# A nanobody on the beta sheet of ribosomal protein S6

A methionine, flanked along its strand by glutamates, offered a nonpolar foothold on the beta sheet of 30S ribosomal protein S6 from Fungi incertae sedis. A nanobody modelled across this sheet and an adjoining loop was varied one mutant at a time. All structures and effects on binding described here came from calculation, not from experiment.

Target sequence: MPFYELVCISRARLSEPNLADLLRKTATQVMERGGVVRGFENMGEQALPYRMKRHQTYHSEGRYWLMHFDANPNTLTTMDAKLRVDPRVIRHTFIKLGSKLEDVVARPDKT

Starting nanobody: DVQLQASGGGSVQAGGSLRLSCVASQNISRMYYLGWYRQVPGSQRERVALIGVNGTNYAGSVEGRFTISRDNAKNSIYLQMNNLKPEDSAVYYCRAFSDGSYWGQGTQVTVSS

Residues were numbered sequentially along each chain, not by an antibody scheme. All changes were in the nanobody, whose binding loops are called CDR1, CDR2 and CDR3. Each mutant was compared with its parent, the best design up to that point, and its changes were carried forward only where stated.

## The binding loops across the sheet

In Gly52His/Ser101Asp, the CDR2 glycine had only grazed target Gln46, and the CDR3 serine target Thr93. Predicted binding was weaker. His52 lay against target Met43, Gln46 and Tyr64, but other binder residues lost a salt bridge to target Glu5, packing on Leu66 and a hydrogen bond to Gln46. The bulky ring may have displaced its neighbours.

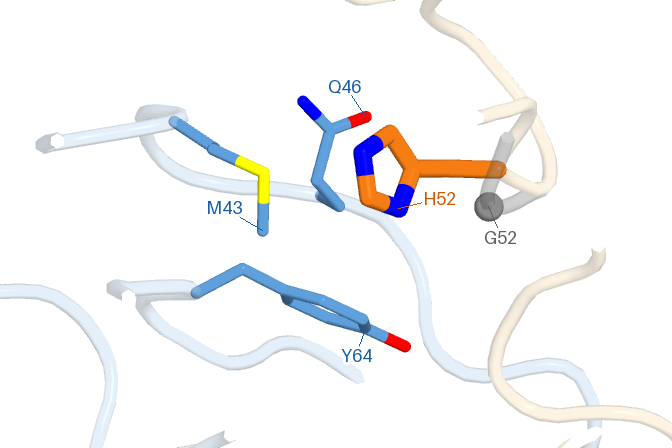
Gly52His is shown near target Met43, Gln46 and Tyr64, with the old residue gray, the new side chain orange and the target's residues blue. Each close-up shows one of several predicted models, with close polar atoms joined by dashes; the text counts only contacts that most of the models share.

Met31Phe/Val53Phe replaced a CDR1 methionine that brushed target Pro49 and a CDR2 valine resting on target Ala47 and Pro49. The calculation disfavored the pair. The rings merely reproduced the old contacts, while links to target Tyr50, Glu5 and Glu41 disappeared elsewhere, suggesting that the extra bulk disturbed the fit.

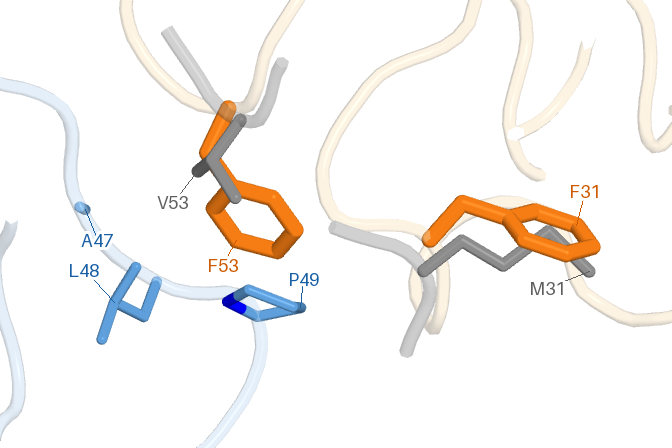
Val53Phe and Met31Phe are shown with target Ala47, Leu48 and Pro49.

Tyr32Leu/Phe97Leu removed two aromatic rings. In CDR1, Tyr32 had touched target Ile9, Pro49, Tyr50, Met52 and Arg91, hydrogen bonding to Tyr50 and Arg91; in CDR3, Phe97 had covered target Arg91 and Thr93. The modelled interaction grew stronger, and this mutant became the parent. Leu32 retained target Pro49, Met52 and Arg91 and gained a backbone hydrogen bond to Tyr64, while the binder's Leu97 stayed on target Thr93. Smaller side chains perhaps let the backbone settle closer.

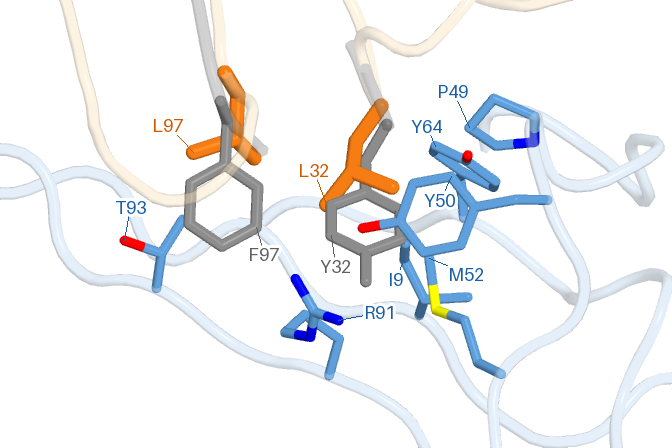
Tyr32Leu and Phe97Leu appear among target Pro49, Met52, Tyr64, Arg91 and Thr93.

Tyr33Glu/Asn57Ser altered a CDR1 tyrosine lying on target Val7 and a CDR2 asparagine lying on target Met43. The predicted loss was large, and the nanobody adopted a different pose. Glu33 ended up near target Glu41, and Ser57 had no lasting contact. Repulsion between the carboxylates and lost nonpolar packing were plausible causes.

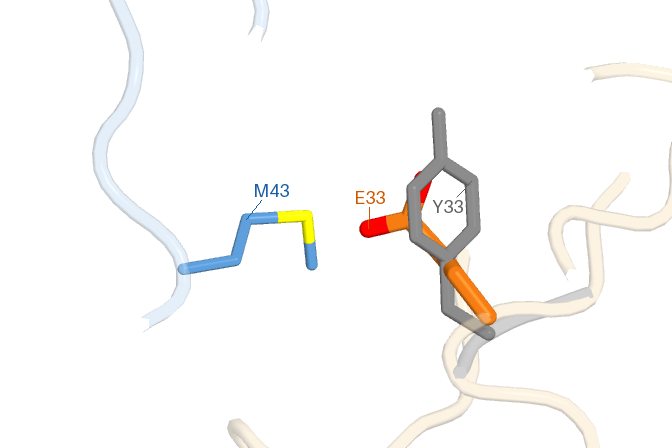
Tyr33Glu is shown near target Met43, with the old binder laid onto the new pose.

## CDR2 and its surroundings

Before Val53Ala/Asn57His, the valine had packed against target Ala47 and Pro49 and made a backbone hydrogen bond to Gln46; the asparagine had touched target Met43. The predicted effect was negative. His57 kept that contact and hydrogen bonded to target Glu41, but binder Arg47 stopped packing there, and Ala53 only skimmed the surface. The new bond apparently could not offset these losses.

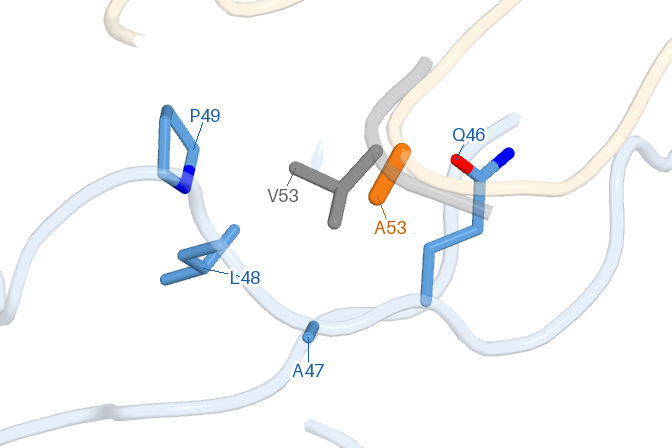
Val53Ala is shown beside target Gln46, Ala47, Leu48 and Pro49.

Asn57Arg/Ser98Asp placed charges where the asparagine had met target Met43 and the CDR3 serine had grazed target Arg91. The modelled interaction weakened. Contacts hardly changed and did not explain the result; neither new charge formed a salt bridge, despite the nearby target Glu41 and Arg91.

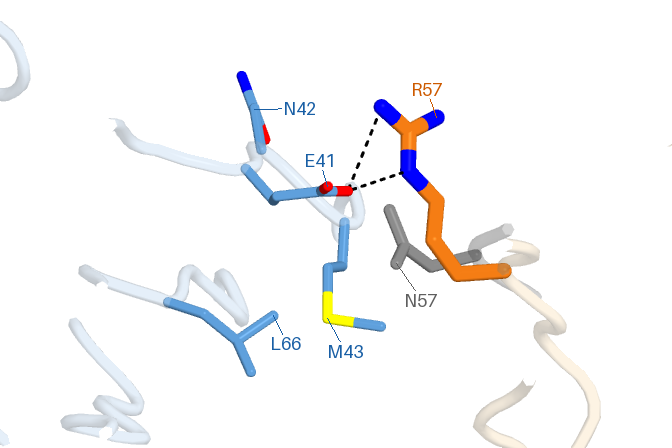
Asn57Arg is shown with target Glu41, Asn42, Met43 and Leu66.

Gly52Ala/Val53Asn added a methyl group beside target Gln46 and replaced the valine on target Ala47 and Pro49 with a polar residue. The calculation favored this mutant, which became the parent. Ala52 reached target Tyr64, and Asn53 preserved the backbone bond to target Gln46, although the valine's packing vanished and binder Asn57 left target Met43. Alanine may have filled a space too small for histidine, but its contribution was not isolated.

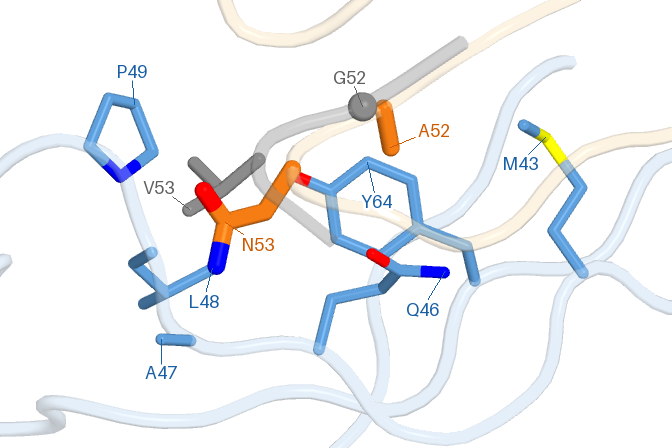
Val53Asn and Gly52Ala appear with target Gln46, Ala47, Pro49 and Tyr64.

In Asn54Pro/Leu97Ile, the CDR2 asparagine had made a backbone hydrogen bond to target Gln46, and the leucine had rested on target Val7 and Thr93. A predicted loss followed. Both new residues made only faint contact, and binder Tyr33 and Asn53 rearranged their interactions. Proline's constrained backbone, which lacks an amide hydrogen, and isoleucine's branching near the backbone could each have spoiled the fit.

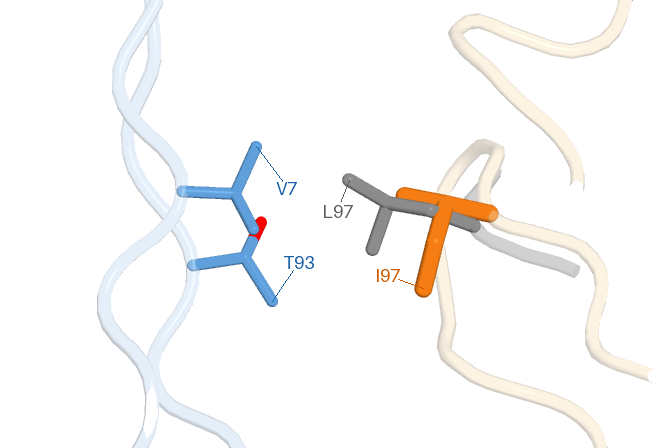
The binder's Leu97Ile change is shown with target Val7 and Thr93.

## The target loop and the rim of the site

Arg30Gly/Thr56Glu removed a CDR1 side chain lying against target Tyr50 and changed a CDR2 threonine at the fringe of target Met43. Binding was predicted to be weaker. Gly30 scarcely reached the target loop, and Glu56 found no stable partner, although nearby CDR2 residues gained contacts. Lost packing or added flexibility may have contributed.

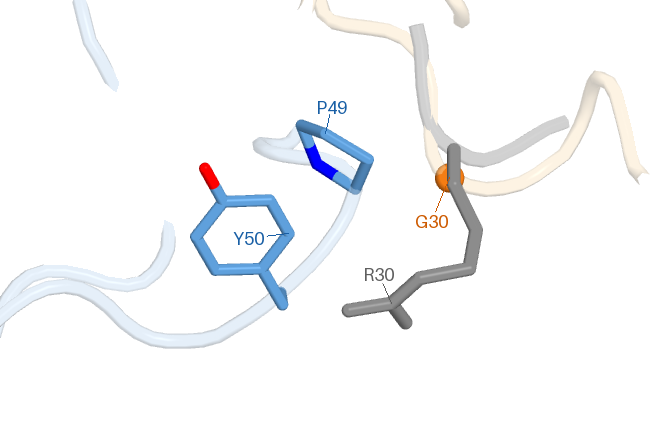
Arg30Gly is shown next to target Pro49 and Tyr50.

Met31Phe/Gly100Pro involved the methionine that brushed target Pro49 and a CDR3 glycine with no persistent contact. It was disfavored by the calculation. Neither replacement gained a partner; binder Asn53 bonded to the backbone of target Ala47, but binder Arg30 left target Tyr50. Both mutants containing Phe31 lost that contact, suggesting an indirect effect on CDR1.

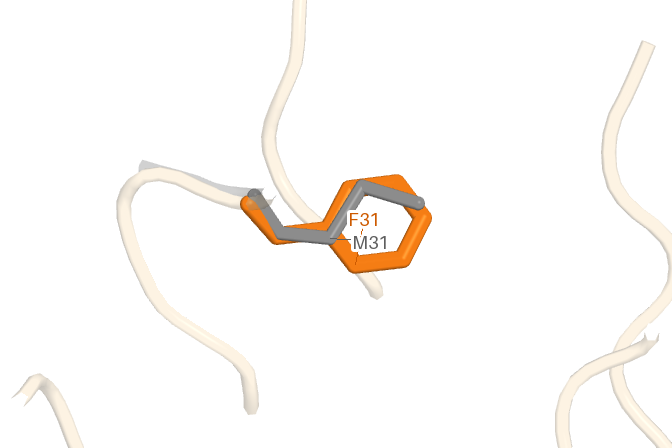
Met31Phe is shown with no target residue close enough to be drawn.

In Gly55Arg/Tyr102His, the CDR2 glycine had formed a backbone hydrogen bond to target Gln46, whereas the CDR3 tyrosine had no regular partner. The predicted effect was negative. Arg55 leaned on target Gln46, but binder positions 53, 54 and 55 all lost their backbone bonds to it. Glycine probably allowed a turn that arginine could not easily adopt.

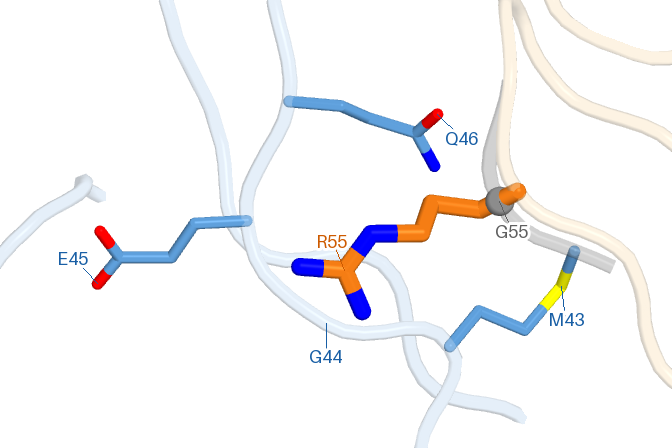
Gly55Arg appears beside target Met43, Gly44, Glu45 and Gln46.

Thr56Tyr/Asn57Tyr introduced adjacent rings where the threonine had grazed target Met43 and the asparagine had packed against target Glu41. Predicted binding was far weaker. Tyr56 made no lasting contact, while Tyr57 lay on target Met43 and hydrogen bonded to its backbone and to Gln46. Binder Arg47, Leu50 and Asn53, however, lost contacts with target Glu41, Leu66 and Gln46, respectively. The local gains seemed to come at the expense of the wider fit.

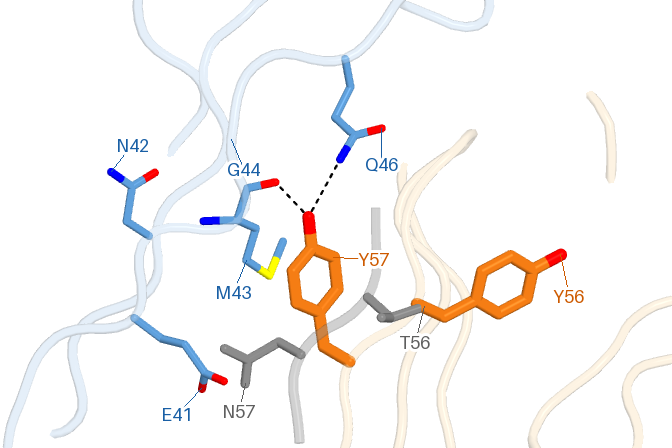
Asn57Tyr and Thr56Tyr are shown along target Glu41, Met43 and Gln46.

Arg30Leu/Asn53His exchanged the arginine on target Tyr50 and the asparagine whose backbone bonded to target Gln46. Predicted binding was essentially unchanged, and the parent was retained. Leu30 only skimmed the loop, while His53 kept the bond and added packing on target Ala47. Either the effects cancelled or neither mattered much.

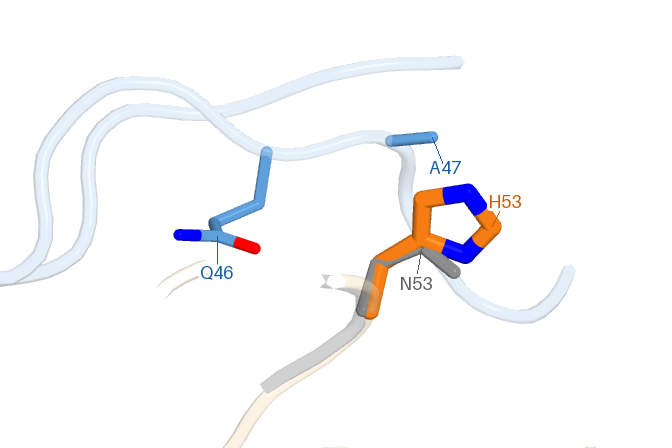
Asn53His is shown with target Gln46 and Ala47.

Asn57Ile/Gly100Tyr replaced the asparagine against target Glu41 and the unengaged CDR3 glycine. The modelled interaction became weaker. Ile57 touched target Glu41 and Met43, Tyr100 stayed free, and binder Asp99 gained a salt bridge to target Arg91. Packing lost elsewhere, on target Met52, Glu5 and Glu41, may have outweighed these additions.

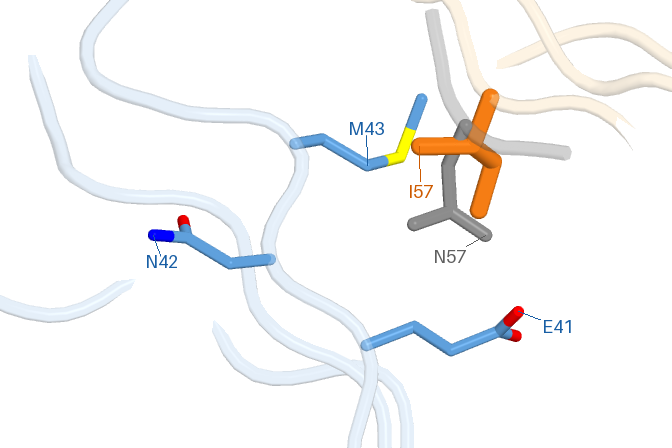
Asn57Ile appears with target Glu41, Asn42 and Met43.

## CDR1 and the neighbouring loops

In Leu32Thr/Asn53Phe, the leucine had nestled among target Ile9, Pro49, Met52 and Arg91 with a backbone bond to Tyr64, and the asparagine had its backbone bond to target Gln46. The result was a predicted loss. Phe53 made the same contacts as the tolerated histidine, but Thr32 retained only target Ile9 and Pro49. The short, polar threonine was therefore the likelier cause.

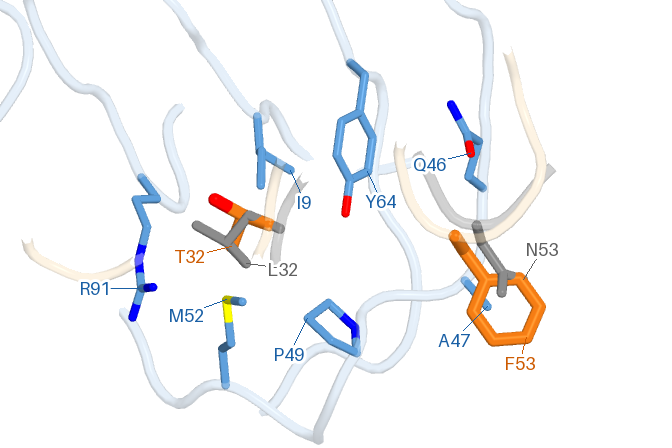
Leu32Thr and Asn53Phe are shown among target Ile9, Gln46, Ala47, Pro49, Met52, Tyr64 and Arg91.

Asn54Leu/Asp99Leu put leucines in place of an asparagine bonded through its backbone to target Gln46 and a CDR3 aspartate lightly touching target Arg91. The calculation disfavored it. Leu54 kept the bond, and Leu99 gained a backbone bond to target Arg91, so the contacts offered no explanation.

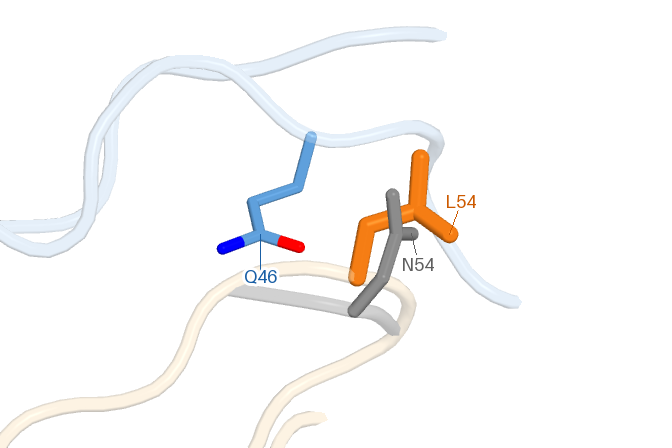
Asn54Leu is shown beside target Gln46.

Arg30Ser/Tyr33Lys changed the arginine on target Tyr50 and the tyrosine that covered target Val7 and hydrogen bonded to Glu5. The predicted effect was strongly negative, and the pose changed. Ser30 just reached target Pro49, while Lys33 lay on target Met43. Together with the glutamate mutant, this suggested that neither charge suited position 33, though both mutants carried a second change.

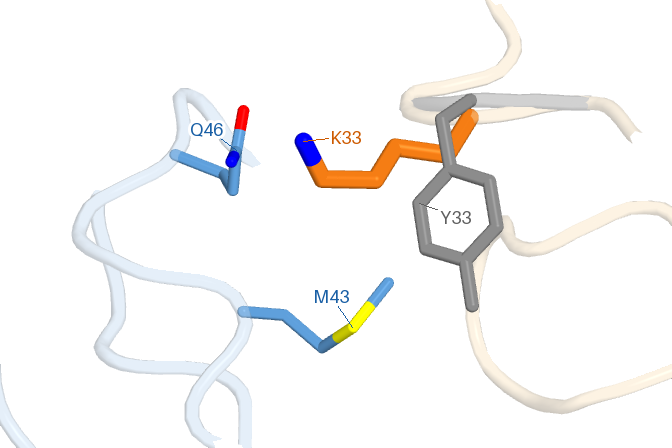
Tyr33Lys is shown near target Met43 and Gln46, with the old binder laid onto the new pose.

Tyr33Leu/Ser101Val replaced the same tyrosine, on target Val7 and Glu5, and a CDR3 serine grazing target Ile95. Predicted binding was far stronger, and the mutant became the parent. Leu33 fitted against target Val7, Met43 and Tyr64, and Val101 packed against target Ile95 as binder Arg95 left it. Binder Asn53 lost its bond to target Gln46 but joined binder Asn54 in bonding to the backbone of target Ala47. Better matching of nonpolar surfaces probably outweighed the lost hydroxyl bond, though neither change was tested alone.

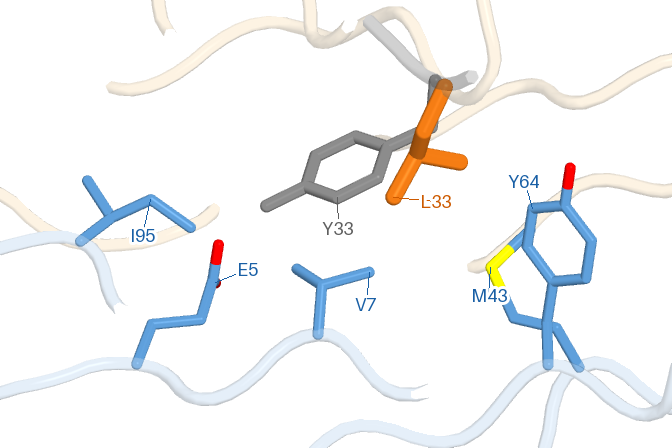
Tyr33Leu appears with target Glu5, Val7, Met43, Tyr64 and Ile95.

Leu32Tyr/Asn54His altered the leucine among target Ile9, Pro49, Tyr50, Met52 and Arg91, and the asparagine bonded to target Gln46 and Ala47. The modelled interaction stayed about the same, and the parent was kept. Tyr32 preserved the backbone bond to target Tyr64 and added a hydrogen bond to Thr93, while His54 held only the backbone bond to target Gln46. Lost contacts with target Tyr50 and Ala47 may have balanced the gains. In this setting, position 32 apparently had room for a ring.

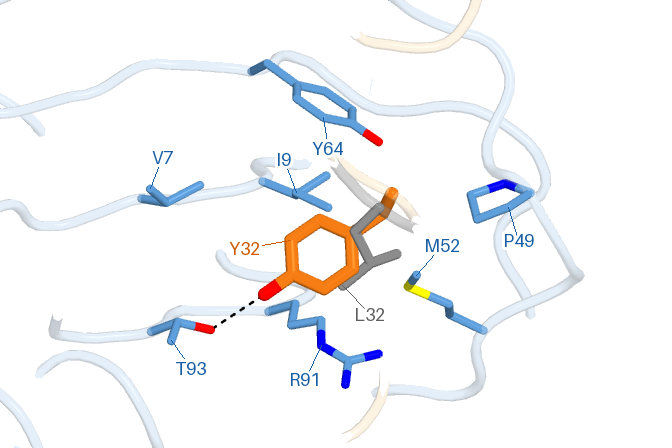
Leu32Tyr is shown among target Ile9, Pro49, Met52, Tyr64, Arg91 and Thr93.

## The whole interface

The best design carried Tyr32Leu/Tyr33Leu/Gly52Ala/Val53Asn/Phe97Leu/Ser101Val. Its predicted binding was far stronger than that of the starting nanobody, and its interface was modelled with confidence.

Final sequence: DVQLQASGGGSVQAGGSLRLSCVASQNISRMLLLGWYRQVPGSQRERVALIANNGTNYAGSVEGRFTISRDNAKNSIYLQMNNLKPEDSAVYYCRALSDGVYWGQGTQVTVSS

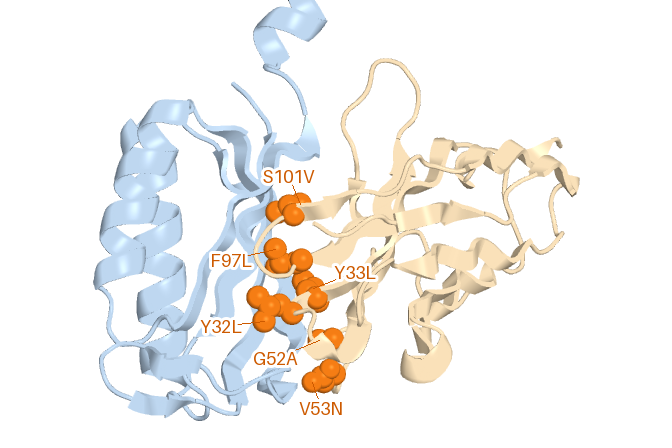
The final complex is shown with the target pale blue, the binder pale orange and the side chains that differ from the start as orange spheres.

Because changes came in pairs, preferences at single positions remained inferences. On the sheet, the predictions favored medium-sized aliphatic side chains: leucine at binder position 33 against target Val7, Met43 and Tyr64, leucine at 97 against target Val7 and Thr93, and valine at 101 against target Ile95. Binder position 32 accepted leucine or tyrosine, both long enough to reach target Met52 and Arg91.

Along target Gln46 and Ala47, the predictions favored a CDR2 turn rich in backbone hydrogen bonds, with alanine at 52, asparagine or histidine at 53 and 54, and glycine at 55. Binder Asn57 met target Glu41 and Met43, and every mutant replacing it was disfavored. The unvaried framework completed the interface: Tyr37 bonded to target Glu5, Arg47 paired with target Glu41, and Arg45 and Trp103 held target Leu97.

The calculations argued against a charge at binder position 33, a short polar residue at 32, phenylalanine at 31, and bulky residues at 52 or 55 through 57. Overall, they favored close nonpolar packing that left the surrounding polar contacts largely intact.